Student: How does an antibody grip a surface that mixes arginines and glutamates with aromatic and aliphatic side chains? The target is a DUF5753 domain-containing protein from Deinococcus.

Target sequence: MGWRIFATAEIRDSHATLYLTPQQTVCLRAKAGEALLLDRAYATVEDAIMDAAVQPQLPQPLYDALLDAVERRSHAEAEELRWTPQWPDDS

Starting antibody variable domains, numbered sequentially along each chain: VH: QVQLLESGAVLARPGTSVKISCKASGFTSTSDLMHWVKQRPGQGLEWIGGNLGGPDVTMYDPKFQGRVTITADTSTSTVFMELSSLRSEDTAVYYCARINQNTFAYWGQGTLVTVSS VL: DIQMTQSPSSLSASVGDRVTITCKASQDISGGLSWYQQKPEKAPKSLIYYADRLEDGVPSRFSGSGSGTDYTLTISSLQPEDFATYYCLQLYEVPWTFGGGTKVEIK

Predicted starting complex, target first:
């Protein structure tokens, strides 16, 4: 199994990339310009998103864009990575 | 407003190297999420490699591993691709492209590299 | 590596026709697919991302659909400016791979 990109998001001067290693370790990297805002590894996508939600250095618009990108992924992929969709109107 | 501008066409001999550039403007982080795509004359598109969010996460298609190096100069907002040991099948247009929301949303104009003996 | 099989390789159609182009992935790519239009001697242009999301400024006659391994680009009413070659790309797993392309010719 090779490397995977699960989601990317970019707003104004910031971007975030959520990607998977061959060992299914989830990595989240976020930068403002060239400045590193966050660079962490997690067991699941859900863990990454929960941690990102409480990081004060992460601009709210970037976090919202990242959530939207994750939400747009297949439910099957999210379930496989132990990510549960949090969309209130998804039935 | 946002633009990817590539360096000019190159004529090179087999066995040599070429280094082409892609200057990004209107982006604040220009070295990240930048990729290169090859297109031989009359052929389809082929991903070469790119950056997943920093120099430590630069990845290459195995077909190009060992002959291609992607680097960046953040002071000039420029990304480079160097291709070594050139051969005739390397004659192609090389595009730089930037990822946004799981697509190559921005493209350079392409750089023609011609390899001839 | 994930192989993308795009079909047909070429087609001819009249203005106003409904055109359908398909890409089949060798494994489940969970909607990690984008579509591009390329006109002669021009860079590709992104049309669709995440399988079914229309890029800003792309006409609404373009739509994408599919899941798992099977994906489709549809042009509901072909226009003269839609003469181009279309490519899919899986952005699910490195190495990223394009489909072979579909050349659309206007009769």
């Amino acid at each position: 199994m090779g490397w995977r990109i699960f989601a990317t998001a970019e707003i104004r001067d910031s971007h975030a990339t959520l990607y998977l290693t061959p060992q299914q370790t989830v990595c989240l990297r976020a930068k403002a310009g060239e400045a590193l805002l966050l660079d962490r590894a997690y067991a699941t996508v859900e863990d990454a998103i929960m941690d990102a939600a409480v990081q004060p250095q992460l601009p709210q618009p970037l976090y919202d864009a990242l959530l939207d990108a994750v939400e747009r992924r297949s439910h099957a992929e999210a379930e496989e990575l132990r990510w549960t969709p949090q969309w209130p109107d998804d039935s | 407003q946002v633009q990817l501008l590539e360096s000019g066409a190159v004529l090179a001999r087999p066995g040599t190297s070429v280094k082409i550039s892609c200057k990004a403007s209107g982006f604040t982080s220009t070295s990240d999420l930048m990729h290169w795509v090859k297109q031989r004359p009359g052929q389809g598109l082929e991903w070469i490699g790119g950056n997943l969010g920093g120099p430590d996460v630069t990845m290459y298609d195995p077909k190009f591993q060992g002959r291609v190096t992607i680097t960046a100069d953040t002071s000039t907002s420029t990304v480079f691709m160097e291709l070594s040991s050139l051969r005739s099948e390397d004659t192609a247009v090389y595009y730089c492209a930037r990822i946004n929301q799981n697509t190559f949303a921005y493209w350079g104009q392409g750089t023609l590299v011609t390899v001839s003996s | 590596d994930i192989q993308m099989t795009q079909s047909p390789s070429s087609l001819s159609a009249s203005v106003g026709d409904r055109v359908t182009i398909t890409c089949k992935a060798s494994q489940d790519i969970s909607g990690g697919l984008s579509w591009y239009q390329q006109k002669p001697e021009k860079a590709p242009k992104s049309l669709i991302y995440y399988a079914d999301r229309l890029e800003d400024g792309v006409p609404s006659r373009f739509s994408g659909s599919g899941s798992g391994t099977d994906y489709t680009l549809t042009i509901s009413s072909l226009q003269p400016e839609d003469f181009a070659t279309y490519y899919c790309l899986q952005l699910y797993e490195v190495p990223w791979t394009f489909g072979g392309g579909t050349k659309v010719e206007i009769k």

Tutor: It must match charges while covering the oily parts. Every structure and binding outcome here is predicted, with nothing measured. I mark antibody residues as heavy-chain or light-chain; any other residue is the target's. Initially, the heavy-chain loops reach charged strand residues such as Glu10, Arg29 and Lys31, while the light-chain loops meet Trp3, Arg4 and the helix bearing Arg72.

Student: The first candidate has heavy-chain L52I and P55D, both in CDR-H2. What happens?

Tutor: Computed binding goes up. Isoleucine keeps leucine's contact with Ile5, and aspartate replaces a proline lacking steady contact, forming a salt bridge with Arg29. Charge pairing plausibly helps, though neither mutation is isolated. Both carry forward.

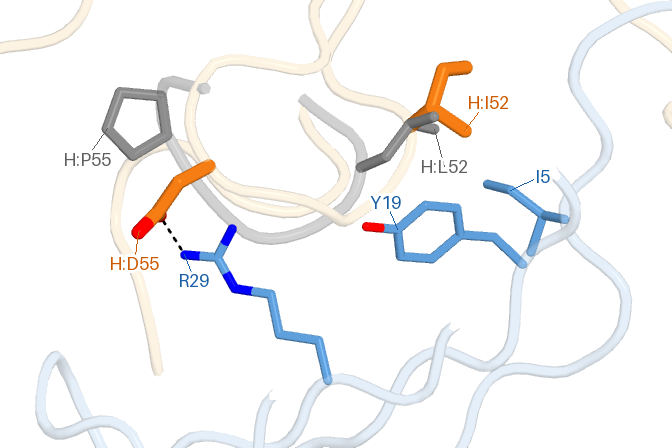
Heavy-chain L52I and P55D near target Ile5, Tyr19 and Arg29, with old side chains gray, new ones orange and target residues blue. In every panel, a dashed line is a polar contact in that particular model; the text follows the consensus of the predictions, so the two can differ.

Student: What about heavy-chain D55P, V57G and N100L?

Tutor: This candidate comes out behind the best design so far in the prediction. Proline trades the Arg29 salt bridge for contact with Tyr19, and glycine gives up valine's contact with Trp3. Either loss could matter. Leucine, like asparagine, only grazes Thr8 and Glu10.

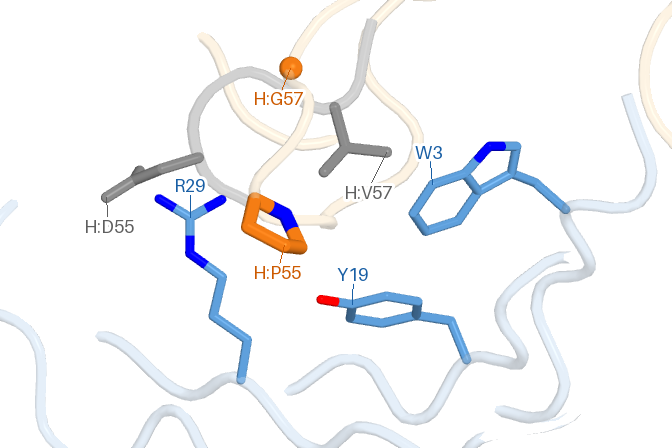
Heavy-chain D55P and V57G with target Trp3, Tyr19 and Arg29.

Student: And heavy-chain I52L, G53S and D55S?

Tutor: Computed binding goes down. Leucine reaches Trp3 as well as Ile5, but Arg29 loses glycine's backbone hydrogen bond and aspartate's salt bridge. Heavy-chain Ser53 rests against Thr17 instead. I suspect the loosened hold on Arg29.

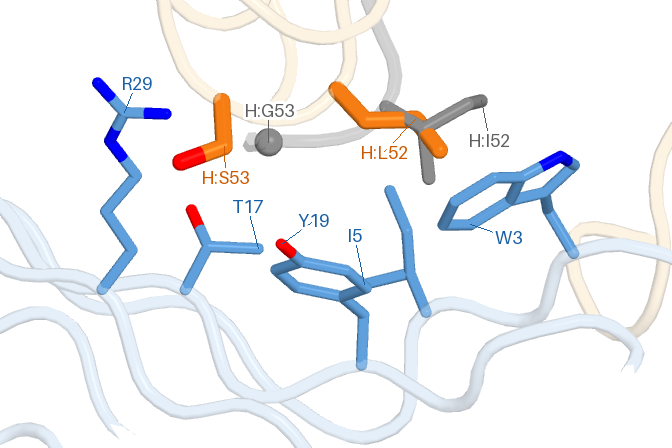
Heavy-chain I52L and G53S with target Trp3, Ile5, Thr17, Tyr19 and Arg29.

Student: Next come heavy-chain G53P and R98N, with light-chain L91F.

Tutor: The prediction puts them far behind. Proline contacts Thr17 and Tyr19 instead of Arg29, and neutral asparagine loses arginine's salt bridge from CDR-H3 to Glu10, a plausible cost. Phenylalanine hardly reaches Ile5, just like the leucine it replaces.

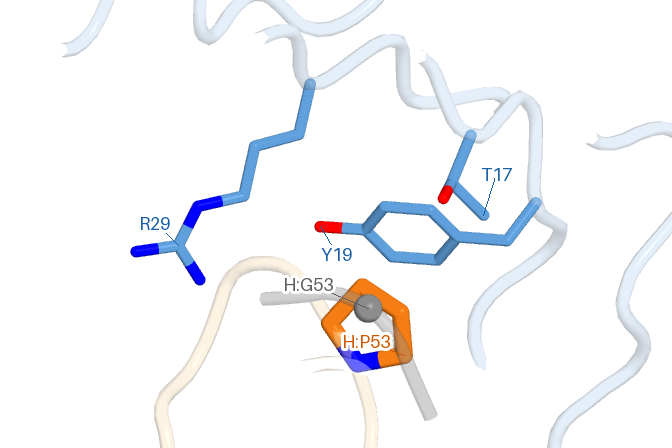
Heavy-chain G53P with target Thr17, Tyr19 and Arg29.

Student: How does heavy-chain G53S fare with light-chain S30R and V94T?

Tutor: It comes out ahead in the prediction, and all three carry forward. Serine now hydrogen-bonds to Arg29 and Lys31. In CDR-L1, arginine swaps contacts with Ser74 and Glu77 for a salt bridge to Glu80. In CDR-L3, threonine keeps valine's Trp3 contacts and adds a hydrogen bond to its backbone, something valine's side chain cannot do. G53S also appears in an earlier losing candidate, so its companions evidently matter.

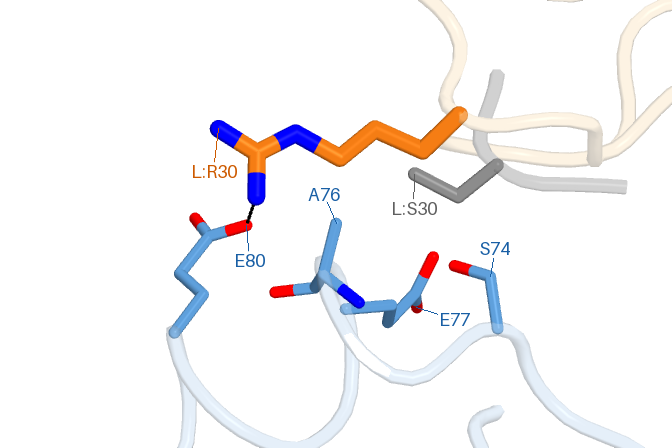
Light-chain S30R with target Ser74, Ala76, Glu77 and Glu80.

Student: Suppose we add heavy-chain I52L and T58I.

Tutor: Computed binding drops. Leucine gains Trp3 but loses Thr17, and heavy-chain Ser53 loses its hydrogen bond to Lys31. Heavy-chain position 58 has no steady contact either way. Isoleucine's branching may seat this loop better.

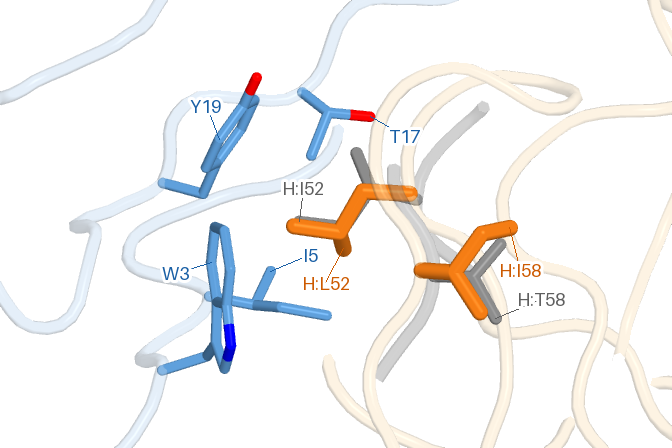
Heavy-chain I52L and T58I with target Trp3, Ile5, Thr17 and Tyr19.

Student: What of heavy-chain D56I with light-chain Y92F and T94V?

Tutor: That candidate falls behind in the prediction. Isoleucine forfeits a salt bridge to Arg29, phenylalanine leaves tyrosine's place against Arg4, and valine loses threonine's hydrogen bonds to Trp3. Each removes a polar group, so the blame cannot be assigned.

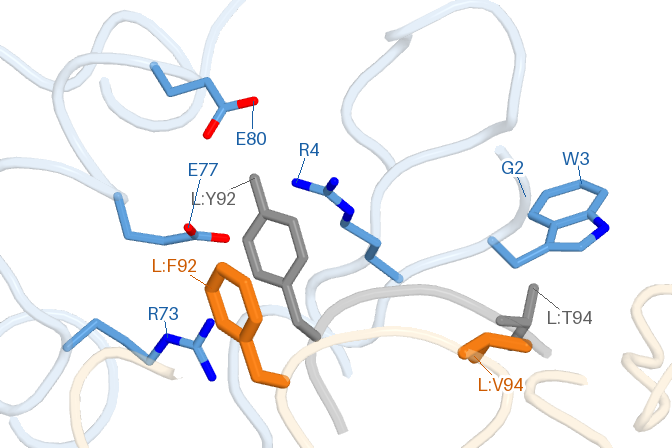
Light-chain Y92F and T94V with target Gly2, Trp3, Arg4, Arg73, Glu77 and Glu80.

Student: And heavy-chain V57G with light-chain R53K and T94V?

Tutor: Down goes computed binding. Lysine lies against Arg72, still positive like the arginine it replaces. Glycine loses contact with Trp3 and the new valine only brushes it, so the tryptophan is released by both chains, which probably hurts.

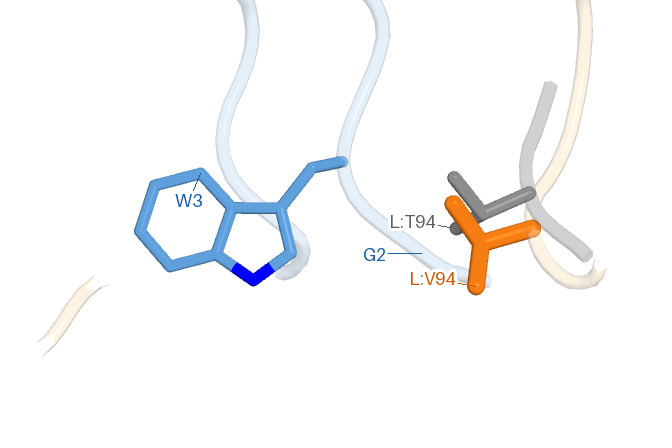
Light-chain T94V with target Gly2 and Trp3.

Student: Now heavy-chain N100S and Q101D, plus light-chain G32V?

Tutor: Computed binding rises, making this the best design so far. Aspartate exchanges glutamine's backbone hydrogen bond to Thr8 for a salt bridge with Arg72. Valine lies against Arg73, where glycine has no steady contact, and serine, like asparagine, just skims Thr8. The helix arginines seem to suit both an opposite charge and nonpolar cover for their long stems.

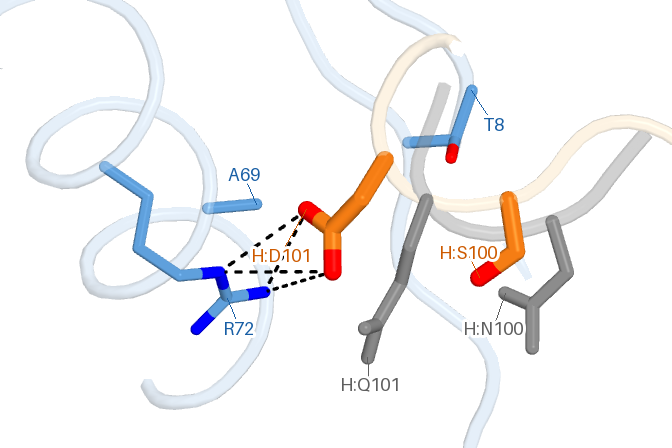
Heavy-chain Q101D and N100S with target Thr8, Ala69 and Arg72.

Student: What do heavy-chain I99Y and light-chain Y50W do?

Tutor: They lower computed binding. Tyrosine adds Thr8 to isoleucine's Ile5 contact, while tryptophan in CDR-L2 keeps Arg72 and Arg73 but loses Ala76. Heavy-chain Thr28 also loses its hydrogen bond to Glu10. The bulk may disturb the fit, but the contacts give no clear cause.

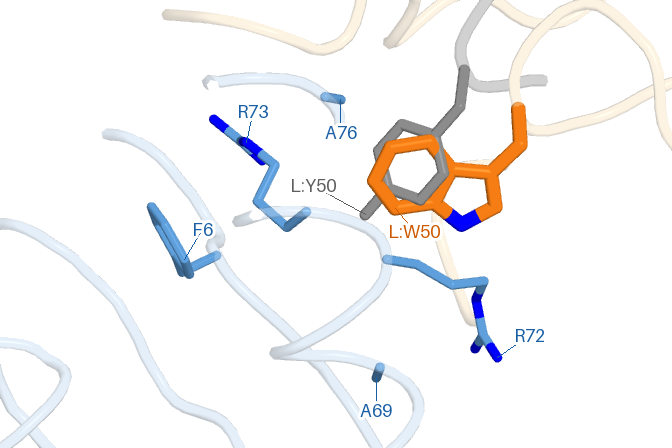
Light-chain Y50W with target Phe6, Ala69, Arg72, Arg73 and Ala76.

Student: How about heavy-chain S53G, D56Q and N102D?

Tutor: Computed binding falls steeply. Glycine keeps the backbone hydrogen bond to Arg29 but loses serine's packing, and glutamine loses the salt bridge there. Aspartate pairs with Arg73, abandoning asparagine's hydrogen bonds to the Ile5 and Phe6 backbone. Asparagine can donate hydrogen bonds and charged aspartate cannot, so this may be a poor trade.

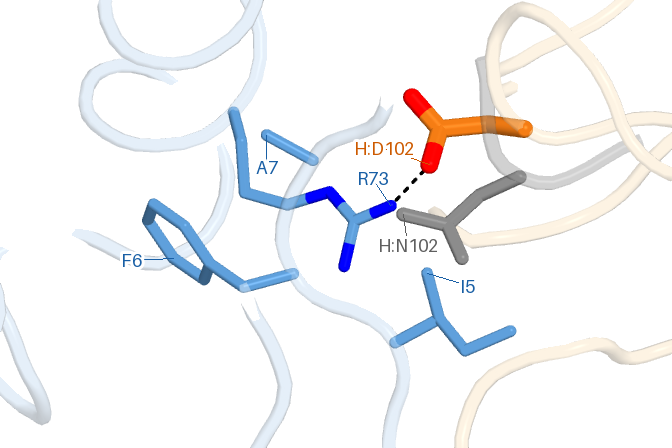
Heavy-chain N102D with target Ile5, Phe6, Ala7 and Arg73.

Student: And heavy-chain D32E with light-chain Y50F and T94P?

Tutor: These land far behind in the prediction. Glutamate in CDR-H1 keeps aspartate's bonds to His15 and Lys31 and also reaches Arg29. However, phenylalanine loses Ala76, and proline loses the hydrogen bonds to Trp3. With neither a backbone NH nor a hydroxyl, proline is my main suspect.

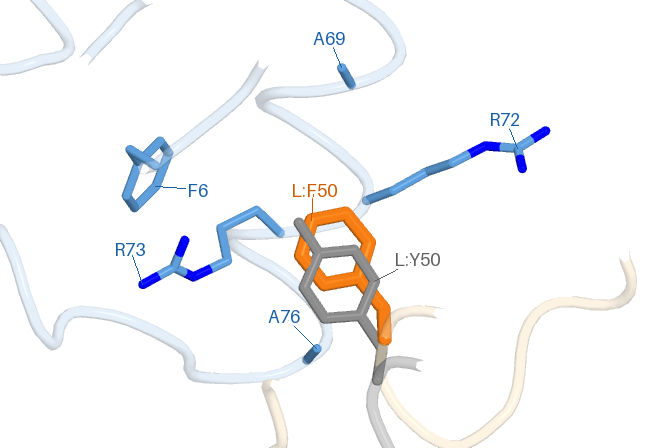
Light-chain Y50F with target Phe6, Ala69, Arg72, Arg73 and Ala76.

Student: What follows from heavy-chain I52V and light-chain Y92I?

Tutor: A decline in computed binding. The shorter valine keeps Ile5 and Tyr19 but misses Trp3. Isoleucine loses tyrosine's hydrogen bond and packing with Arg4, suggesting that an aliphatic group replaces that ring and hydroxyl poorly.

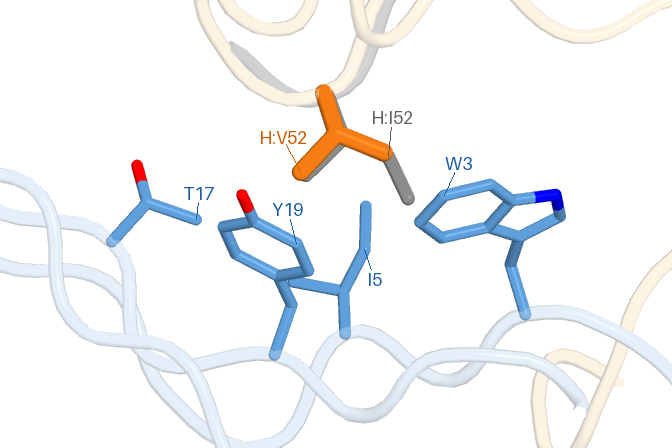
Heavy-chain I52V with target Trp3, Ile5, Thr17 and Tyr19.

Student: Take heavy-chain D101P with light-chain R30S.

Tutor: The pair comes out behind in the prediction. Proline loses the salt bridge to Arg72, and serine loses the one to Glu77, arginine's partner in the best design so far. The antibody shifts, perhaps because its hold on that helix loosens.

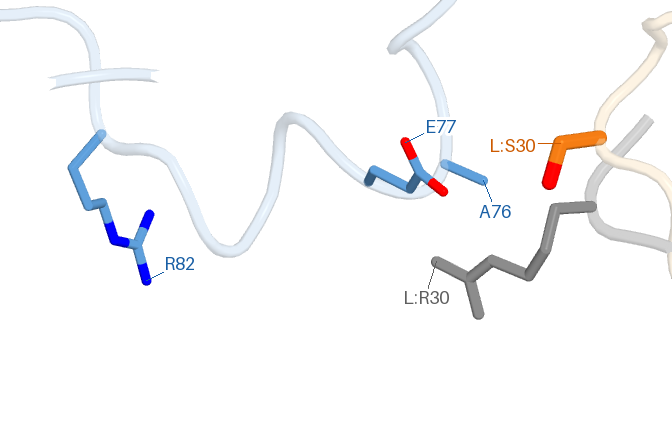
Light-chain R30S with target Ala76, Glu77 and Arg82.

Student: What about heavy-chain I52A and G54V with light-chain Y92P?

Tutor: Computed binding drops sharply, and the antibody has no reliable placement, so new contacts are unknown. Alanine removes much of the side chain covering Trp3, Ile5 and Tyr19, and proline removes the tyrosine holding Arg4. Valine might also strain the loop where glycine sits near Arg29 and Lys31.

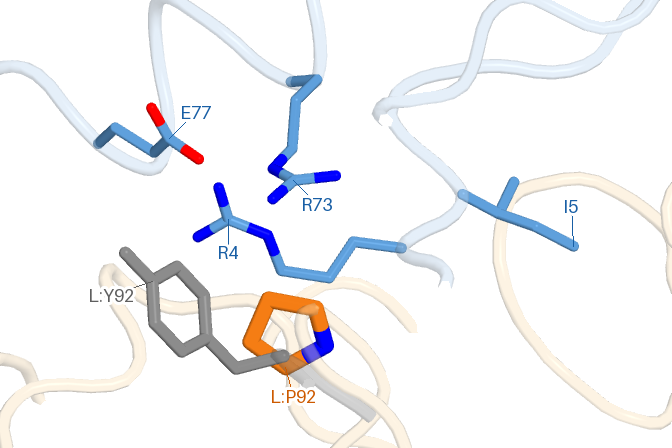
Light-chain Y92P with target Arg4, Ile5, Arg73 and Glu77.

Student: And heavy-chain S29I and L33I with light-chain Y92I?

Tutor: The prediction places this candidate far behind, with a shifted pose. Heavy-chain position 29 loses His15, heavy-chain position 33 moves from Thr8 to His15, and light-chain Ile92 touches Arg4 without tyrosine's hydrogen bond. Heavy-chain Asp32 also loses its Lys31 salt bridge, so CDR-H1 may be unseated.

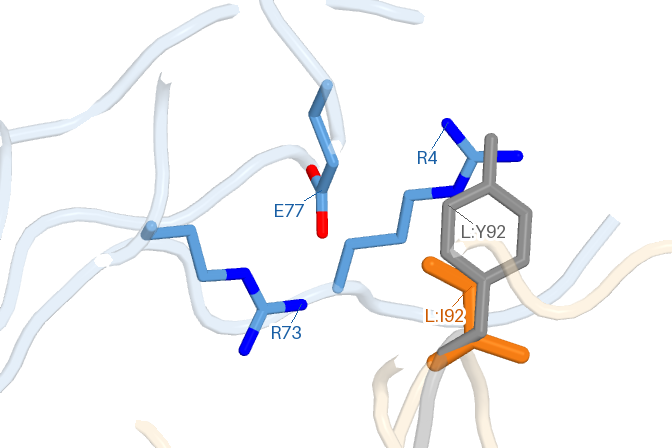
Light-chain Y92I with target Arg4, Arg73 and Glu77.

Student: How do heavy-chain S29D and D32Q fare?

Tutor: Computed binding goes down. Aspartate loses serine's His15 contact and only grazes Gly33. Glutamine stays against His15 but loses both that hydrogen bond and the Lys31 salt bridge. Moving the negative charge along the loop apparently leaves it without a partner.

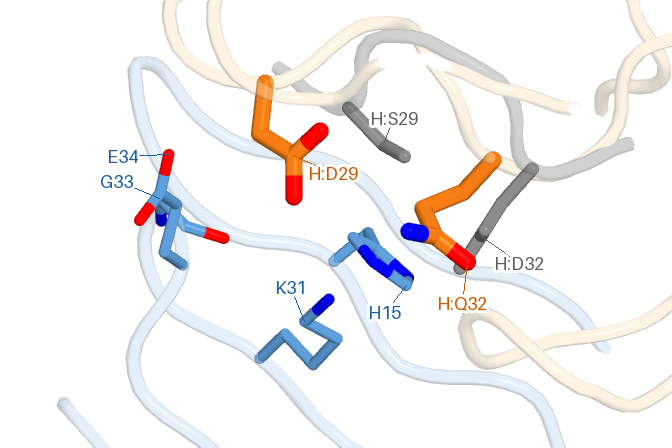
Heavy-chain D32Q and S29D with target His15, Lys31, Gly33 and Glu34.

Student: And heavy-chain D101Q with light-chain R30S?

Tutor: They come out far behind in the prediction. Glutamine regains the backbone hydrogen bond to Thr8, but the salt bridges to Arg72 and Glu77 vanish. Reverting both supports the value of these charges together, without separating them.

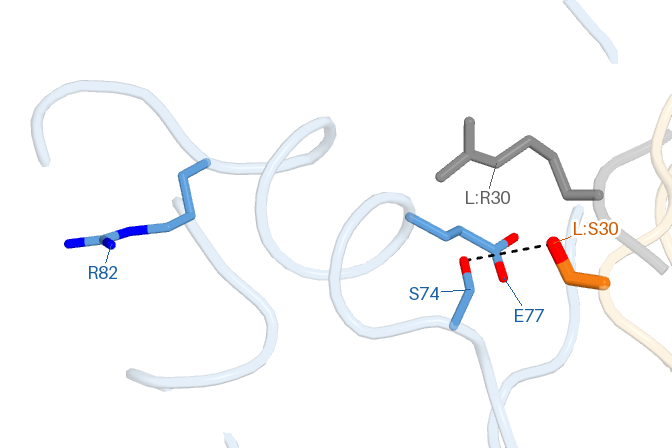
Light-chain R30S with target Ser74, Glu77 and Arg82.

Student: Which design is best overall?

Tutor: The one combining heavy-chain L52I, G53S, P55D, N100S and Q101D with light-chain S30R, G32V and V94T. Its computed binding is far above the start's, and its interface is predicted with confidence.

Final sequences: VH: QVQLLESGAVLARPGTSVKISCKASGFTSTSDLMHWVKQRPGQGLEWIGGNISGDDVTMYDPKFQGRVTITADTSTSTVFMELSSLRSEDTAVYYCARISDNTFAYWGQGTLVTVSS VL: DIQMTQSPSSLSASVGDRVTITCKASQDIRGVLSWYQQKPEKAPKSLIYYADRLEDGVPSRFSGSGSGTDYTLTISSLQPEDFATYYCLQLYETPWTFGGGTKVEIK

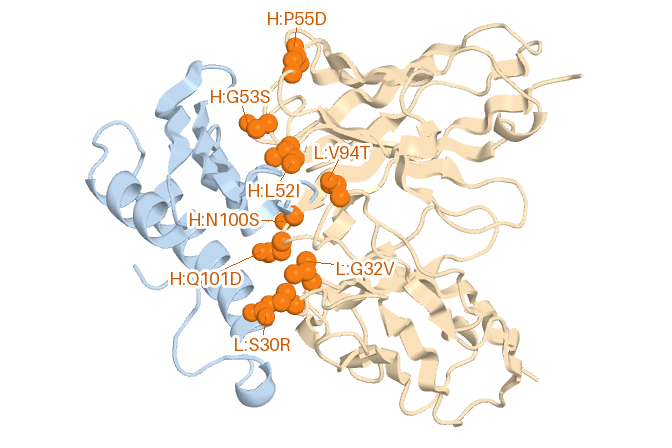
The final complex, with target pale blue, antibody pale orange and side chains that differ from the start as orange spheres.

Student: So what does this target want?

Tutor: The predictions favor opposite charges in specific places: heavy-chain Asp32, Asp56 and Asp101 against Lys31, Arg29 and Arg72, and heavy-chain Arg98 and light-chain Arg30 against Glu10 and Glu77. Heavy-chain Asp55 stays too, though its early salt bridge is not among the final contacts.

They favor branched nonpolar side chains at heavy-chain Ile52, Val57 and Ile99 over the Trp3, Ile5 and Tyr19 patch, and light-chain Val32 and Tyr50 against the helix. Hydrogen bonding suits heavy-chain Ser53 at Arg29, heavy-chain Asn102 and light-chain Thr94 along the backbone from Trp3 to Phe6, and light-chain Tyr92 at Arg4.

They disfavor neutralizing the paired charges, shrinking the residues around Trp3, adding aromatic bulk, and putting proline in contact positions. Since the mutations come in groups, each single preference remains an inference.